The target is an iron-sulfur cluster biosynthesis protein from Peptococcaceae, or possibly one domain of it: MNIHITPQAAAVIRRQGGQVILFEGRLTGCIAGNIPAPMMEVGRPRQTPDHYVLMKEEGVEVYLDKALLSYPGTAEFSVVPHRWNKESLSLNWKTEV

The starting binder is a nanobody: QVQLQESGGGLVQAGGSLRLSCTTSGLTSSTGSISWFRQAPGEEREFVGAIRLSGGSTDYADSVKGRFTISRDNAKNTFYLQMNSLKTEDTAVYYCAAMGAGGAGGGHFILYWGQGTQVTVSS

The two are predicted to dock like this:
Amino acid sequence: MNIHITPQAAAVIRRQGGQVILFEGRLTGCIAGNIPAPMMEVGRPRQTPDHYVLMKEEGVEVYLDKALLSYPGTAEFSVVPHRWNKESLSLNWKTEV
Amino acid sequence: QVQLQESGGGLVQAGGSLRLSCTTSGLTSSTGSISWFRQAPGEEREFVGAIRLSGGSTDYADSVKGRFTISRDNAKNTFYLQMNSLKTEDTAVYYCAAMGAGGAGGGHFILYWGQGTQVTVSS
Repeated sequence: MNIHITPQAAAVIRRQGGQVILFEGRLTGCIAGNIPAPMMEVGRPRQTPDHYVLMKEEGVEVYLDKALLSYPGTAEFSVVPHRWNKESLSLNWKTEV
Repeated sequence: QVQLQESGGGLVQAGGSLRLSCTTSGLTSSTGSISWFRQAPGEEREFVGAIRLSGGSTDYADSVKGRFTISRDNAKNTFYLQMNSLKTEDTAVYYCAAMGAGGAGGGHFILYWGQGTQVTVSS
């Protein structure tokens, strides 16, 4: 899995301490059923540091879940404008070129 | 972990109506809002509307105001997007999203997405 952090997202994350967790979560869908997928949180893992690889990208420390290493595509951290918060963080998993 | 699943998408003729559902689990006291976004092919995700979990106030993008309504069920874990007077330009994948505080440091929020449901409005 490739990691891409937009400049805007990196700036937000750096102001919040500079660490994110990228972990294996689950998505529920009508057609595909439950599908594992990358998810994010801001901060450091509280437990089980053995489950993560530490990477640096755009001045951000990324705690990457080892389960995600074999995943295809790119996990992109971005800012998505919301009517009530202009700097909301978002993770998008791009599996198509 | 918050999880969201959209449903109720489909094919509908222009001028018609459709109701989307967003079933949620794992909402916490730090979850501030549930929102709807949409994405047409080749475009970025666009804000449609939101409902605050505290107080239930709503806001909408100008392009849908007066036509779309967000509501929440009595059990408080399902959210609806009622879409009326649909236009062909409303064709998109519709996503629900939860917005909550994103950990230490404060002052930022994370959007957590569902998988999306396709809405196609034909003329």

The site has two main parts. The target's loop from V80 to N85 meets the binder's CDR1, CDR2 and framework, while the binder's CDR3 lies along target strands at M39–V42 and L89–S90, reaching Q16 on a helix. Residues are numbered sequentially along each chain, without an antibody numbering scheme.

Every structure and effect on binding here is computed rather than measured. Each round makes its substitutions in the best design so far and is compared with that design.

Q: What do A101R, A104S and H108Q, all in CDR3, do to the starting binder?

A: The result is expected to be a stronger binder, and all three carry forward. S104 forms a backbone hydrogen bond with target V42, which alanine only grazed. Q108 gives up histidine's hydrogen bond to target Q16 but still rests against Q16 and V42, adding contact with L89 and a hydrogen bond to the E87 backbone. R101, like alanine, has no lasting contact, and framework Q5 leaves target T28. Better anchoring of CDR3 may explain the gain.

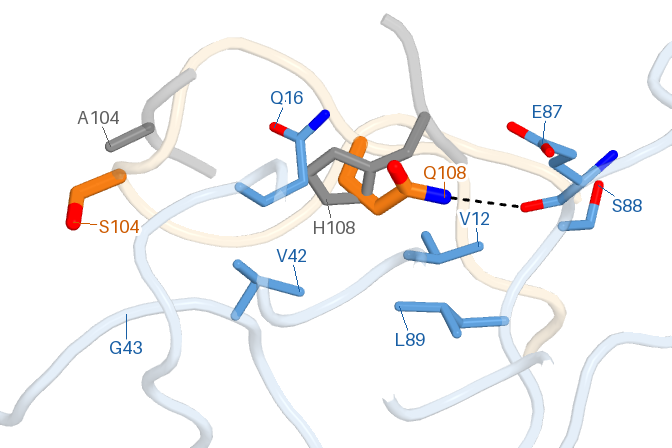
H108Q and A104S near target Q16, V42, E87 and L89, with old side chains gray, new ones orange and target residues blue. Here and below, any dashes link polar atoms that lie close in one sampled model; the discussion ignores those that don't recur across predictions.

Q: How does the binder fare with R52M in CDR2 and G103Y and Q108D in CDR3?

A: A much weaker binder is expected. Previously, R52 lay against target W84, G103 hydrogen-bonded through its backbone to target E41, and Q108 reached the target's E87 backbone. The variant cannot be placed reliably, so its contacts are unknown. Tyrosine may restrict a loop that needs glycine's flexibility.

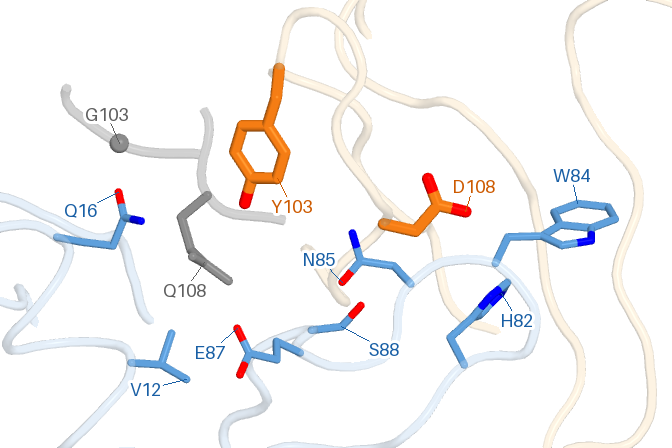
Q108D and G103Y overlaid on the earlier pose, with target Q16, W84, N85 and E87.

Q: What about R52W with the CDR3 substitutions G102A and Q108L?

A: This too is expected to be a much weaker binder, and no dependable complex emerges. Leucine cannot make Q108's side-chain hydrogen bond, and tryptophan may fit poorly beside target W84. G102 only brushed target E41.

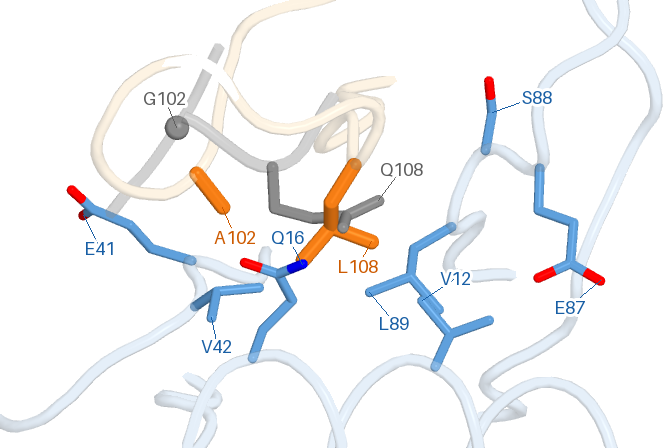
Q108L and G102A near target Q16, E41, V42 and E87.

Q: What follows from S57T in CDR2 and F109V in CDR3?

A: The pair is expected to make a weaker binder. Residue 57 skims target W84 either way. V109 touches target L89 but loses phenylalanine's contact with N85 and the backbone hydrogen bond to L89. Hydrogen bonds from binder Q3 to target R26 and binder G103 to target E41 also vanish, suggesting a looser fit overall.

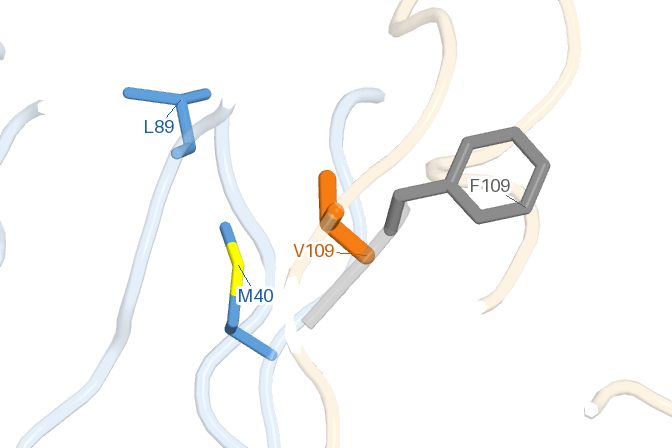
F109V near target M40 and L89, with the old binder overlaid on the new pose.

Q: Suppose R52H is combined with G105R and F109I in CDR3?

A: The prediction is a much weaker binder, with no trustworthy pose. G105 had no lasting contact, while R52 and F109 lay against target W84 and N85 respectively. Isoleucine branches near the backbone, as valine does, which may suit position 109 poorly.

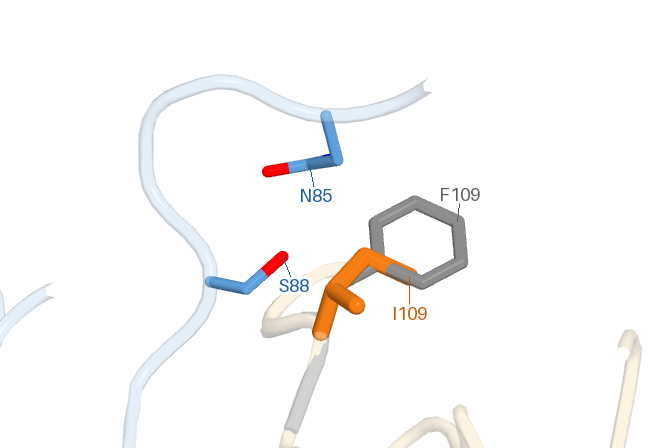
F109I near target N85 and S88.

Q: How do R52K and the CDR3 substitution I110V compare?

A: Together they are expected to give a much weaker binder. K52 still lies against target W84. V110 keeps target M40 but trades E41 for L89, and binder Y112 loses its hydrogen bond to E41. The shorter valine may leave this strand less well supported, though lysine could contribute too.

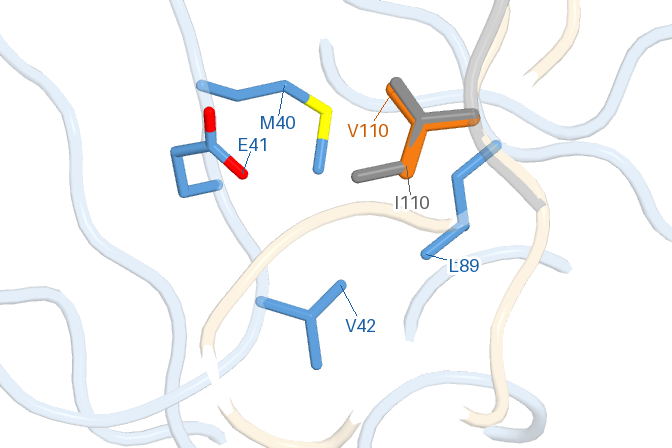
I110V near target M40, E41, V42 and L89.

Q: What happens with G103I and Q108D?

A: The variant is expected to be a much weaker binder. Its pose shifts, I103 loses the hydrogen bond to target E41, and D108 abandons glutamine's contacts, only skimming target N85 and S88. Binder L111 also leaves target V80 and S88. Aspartate is shorter than glutamine and may be repelled by target E87.

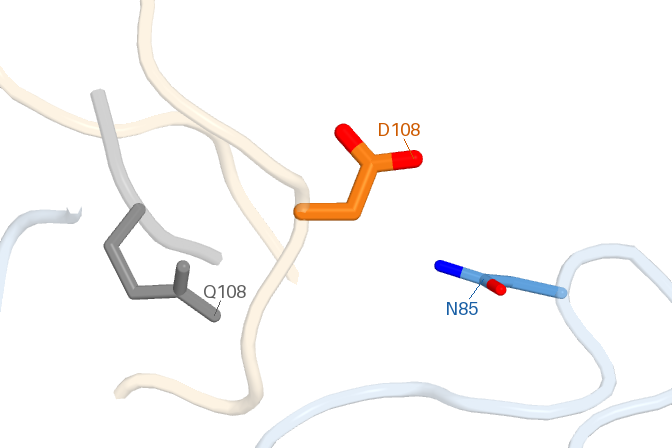
Q108D near target N85, with the old binder overlaid on the new pose.

Q: What comes of G32S in CDR1 and S54R in CDR2?

A: A stronger binder is expected, and both are kept. Neither position holds a steady contact with the target before or after, so the contacts do not explain the gain.

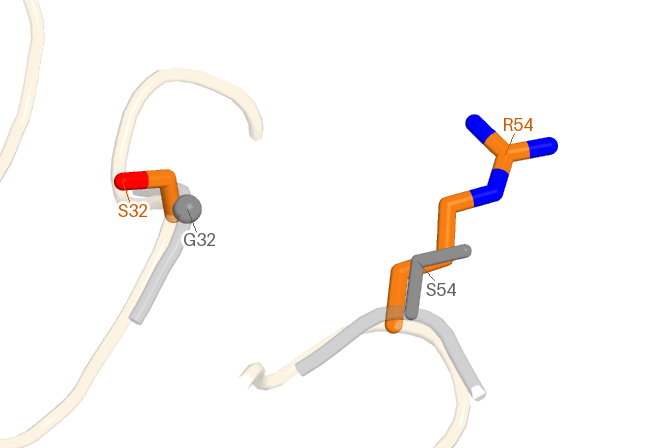
G32S and S54R, with no target residue close enough to be drawn.

Q: How do S33Q in CDR1 and I110L affect the design?

A: They are expected to yield a much weaker binder, whose placement is uncertain. S33 sat against target W84, where glutamine may be too large. Leucine preserves I110's hydrophobicity, but its different branching may fit target M40 and E41 less well.

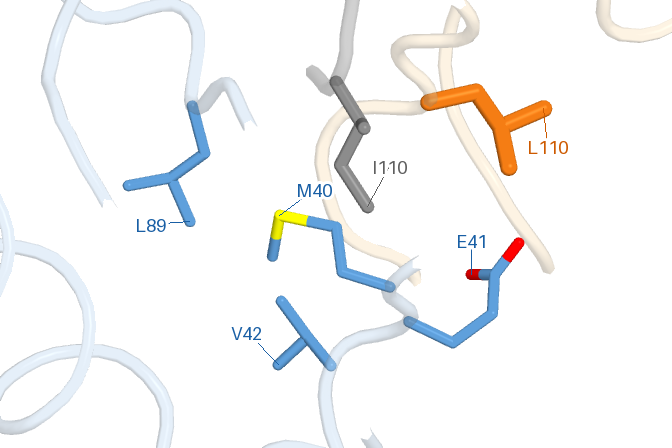
I110L overlaid on the earlier pose, near target M40, E41, V42 and L89.

Q: And M99S with L111Y, both in CDR3?

A: The expectation is a much weaker binder, without a reliable pose. Serine probably cannot fill M99's space against target H82 and N85. Tyrosine may crowd the spot where L111 nestled against target V80 and S88 and formed a backbone hydrogen bond with L89.

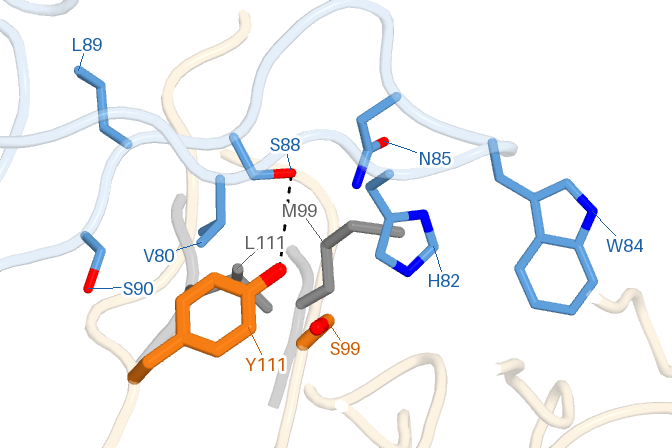
L111Y and M99S near target V80, H82, N85 and S88.

Q: What is the effect of G100S and F109E in CDR3?

A: This design is expected to be a stronger binder and becomes the best design so far. E109 hydrogen-bonds to target N85, which phenylalanine merely lay against, and retains the backbone bond with L89. A polar partner plausibly suits that asparagine, although S100, which like glycine makes no steady contact, may help indirectly. Binder Y112 gains a hydrogen bond to the target's M40 backbone, while a few contacts lapse, including binder R45's bond to target N92.

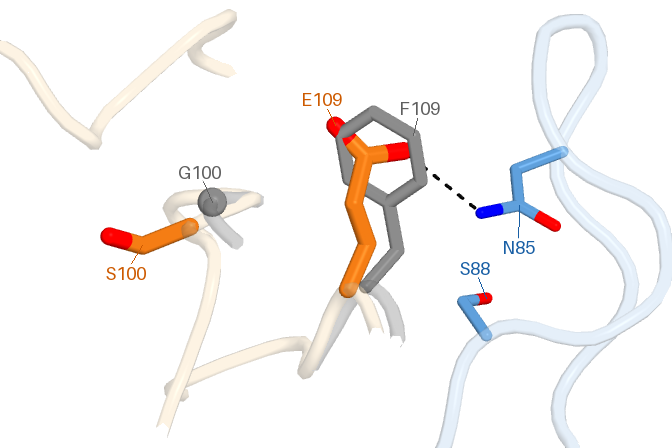
F109E and G100S near target N85 and S88.

Q: What if A50V in CDR2 accompanies I110M?

A: A much weaker binder is predicted, and the complex is unresolved. Valine adds bulk where A50 met target W84, and flexible methionine may not reproduce I110's fit against target M40, E41 and L89.

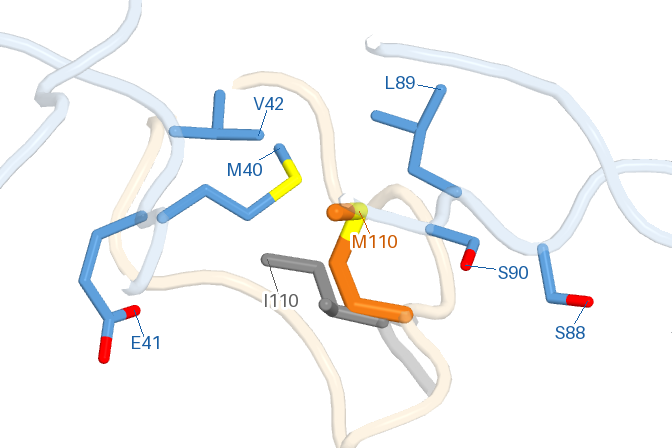
I110M overlaid on the earlier pose, near target M40, E41 and L89.

Q: How does A50R fare alongside G103S?

A: The pair is expected to make a much weaker binder, with no credible pose. Arginine brings bulk near target W84 and positive charge near R83. Even serine may disturb the backbone shape that let G103 bond to target E41.

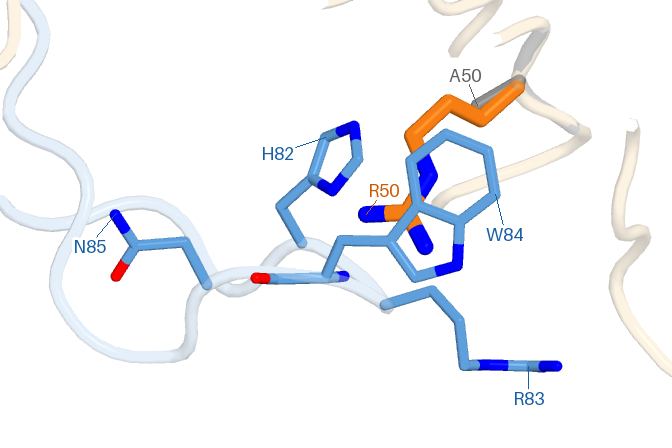
A50R overlaid on the earlier pose, near target H82, R83 and W84.

Q: What do Q108N, E109Y and I110F do together?

A: They are expected to produce a much weaker binder, which cannot be positioned with confidence. Asparagine may fall short of the target's E87 backbone, tyrosine removes the carboxylate that bonded to target N85, and phenylalanine may crowd target M40 and L89.

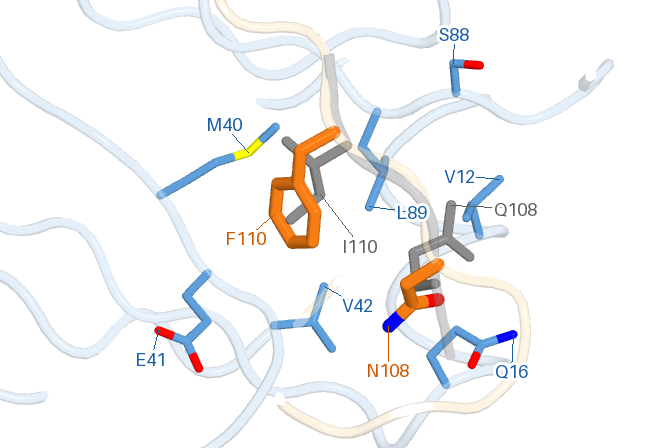
Q108N and I110F near target Q16, M40, V42 and L89.

Q: Where do S33K and the CDR2 substitution I51R lead?

A: To what is expected to be a much weaker binder. It adopts a different pose, with K33 hydrogen-bonding to the target's V42 backbone instead of lying against W84. R51 loses isoleucine's faint contact with that tryptophan. The new bond apparently cannot compensate for the original arrangement.

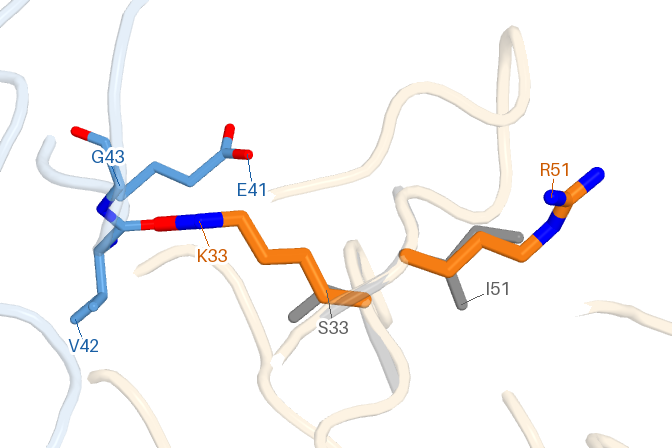
S33K and I51R near target E41, V42 and G43, with the old binder overlaid on the new pose.

Q: What about S33P with Y112R in CDR3?

A: The variant is expected to be a much weaker binder, and its pose is unclear. Proline may distort CDR1 beside target W84. Arginine removes a tyrosine that covered target M39 and hydrogen-bonded to E41 and the M40 backbone.

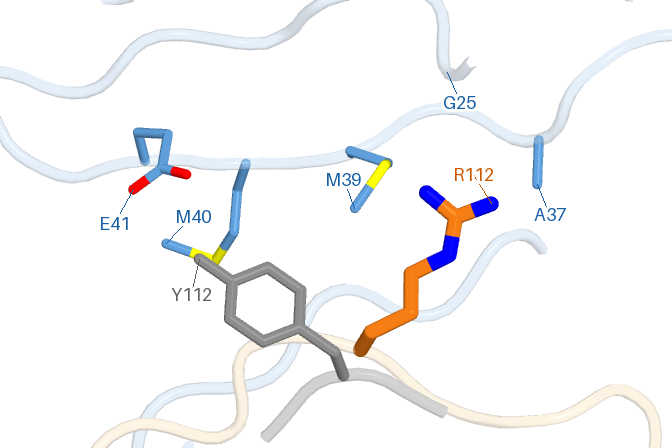
Y112R overlaid on the earlier pose, near target M39, M40 and E41.

Q: How does S35D in CDR1 combine with R52K?

A: A weaker binder is expected. D35 keeps serine's hydrogen bond to target H82 and presses against it, and K52 stays on target W84. However, binder F37 leaves H82, binder M99 moves from target N85 to S88, and binder E109 loses its bond to N85. Aspartate may unsettle its neighbours, but R52K is never tested alone.

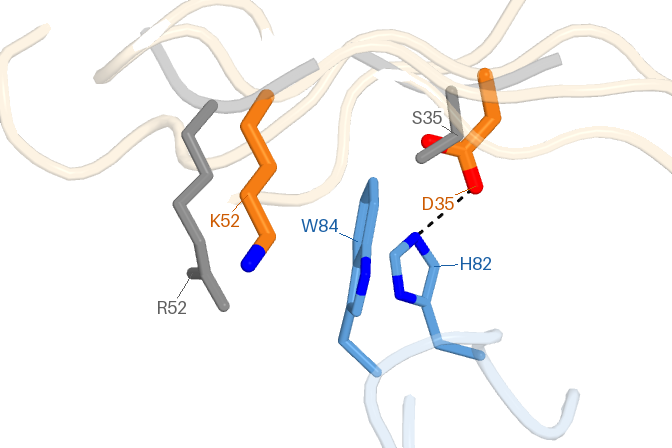
S35D and R52K near target H82 and W84.

The best design overall comes from the G100S and F109E round and also carries G32S, S54R, A101R, A104S and H108Q. It is expected to be a much stronger binder than the start, with a confidently predicted interface: QVQLQESGGGLVQAGGSLRLSCTTSGLTSSTSSISWFRQAPGEEREFVGAIRLRGGSTDYADSVKGRFTISRDNAKNTFYLQMNSLKTEDTAVYYCAAMSRGGSGGGQEILYWGQGTQVTVSS

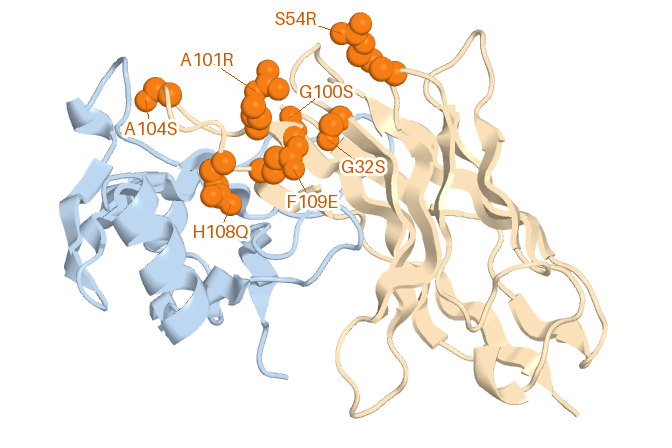
The final complex, with the target pale blue, the binder pale orange and side chains that differ from the start as orange spheres.

What this target wants from a binder must be inferred cautiously, since substitutions always come in groups. The predictions favor a CDR3 that forms backbone hydrogen bonds with target E41, V42 and L89, using glycine at 103, serine at 104, and residues 109 and 111. They favor long polar side chains at 108 and 109, glutamine reaching the target's E87 backbone and glutamate reaching N85, followed by closely fitting I110, L111 and Y112.

Around target H82 and W84, the predictions favor small binder residues S33, S35 and A50, together with R52 and M99. Binder F37, F47, W113 and D59, which forms a salt bridge with target R83, also carry the interface but are never varied. The changes to avoid are added bulk at 33, 50 or 103, shorter or nonpolar replacements for Q108, valine or isoleucine at 109, and even conservative swaps of R52 or I110, all of which appear only in designs predicted to bind more weakly.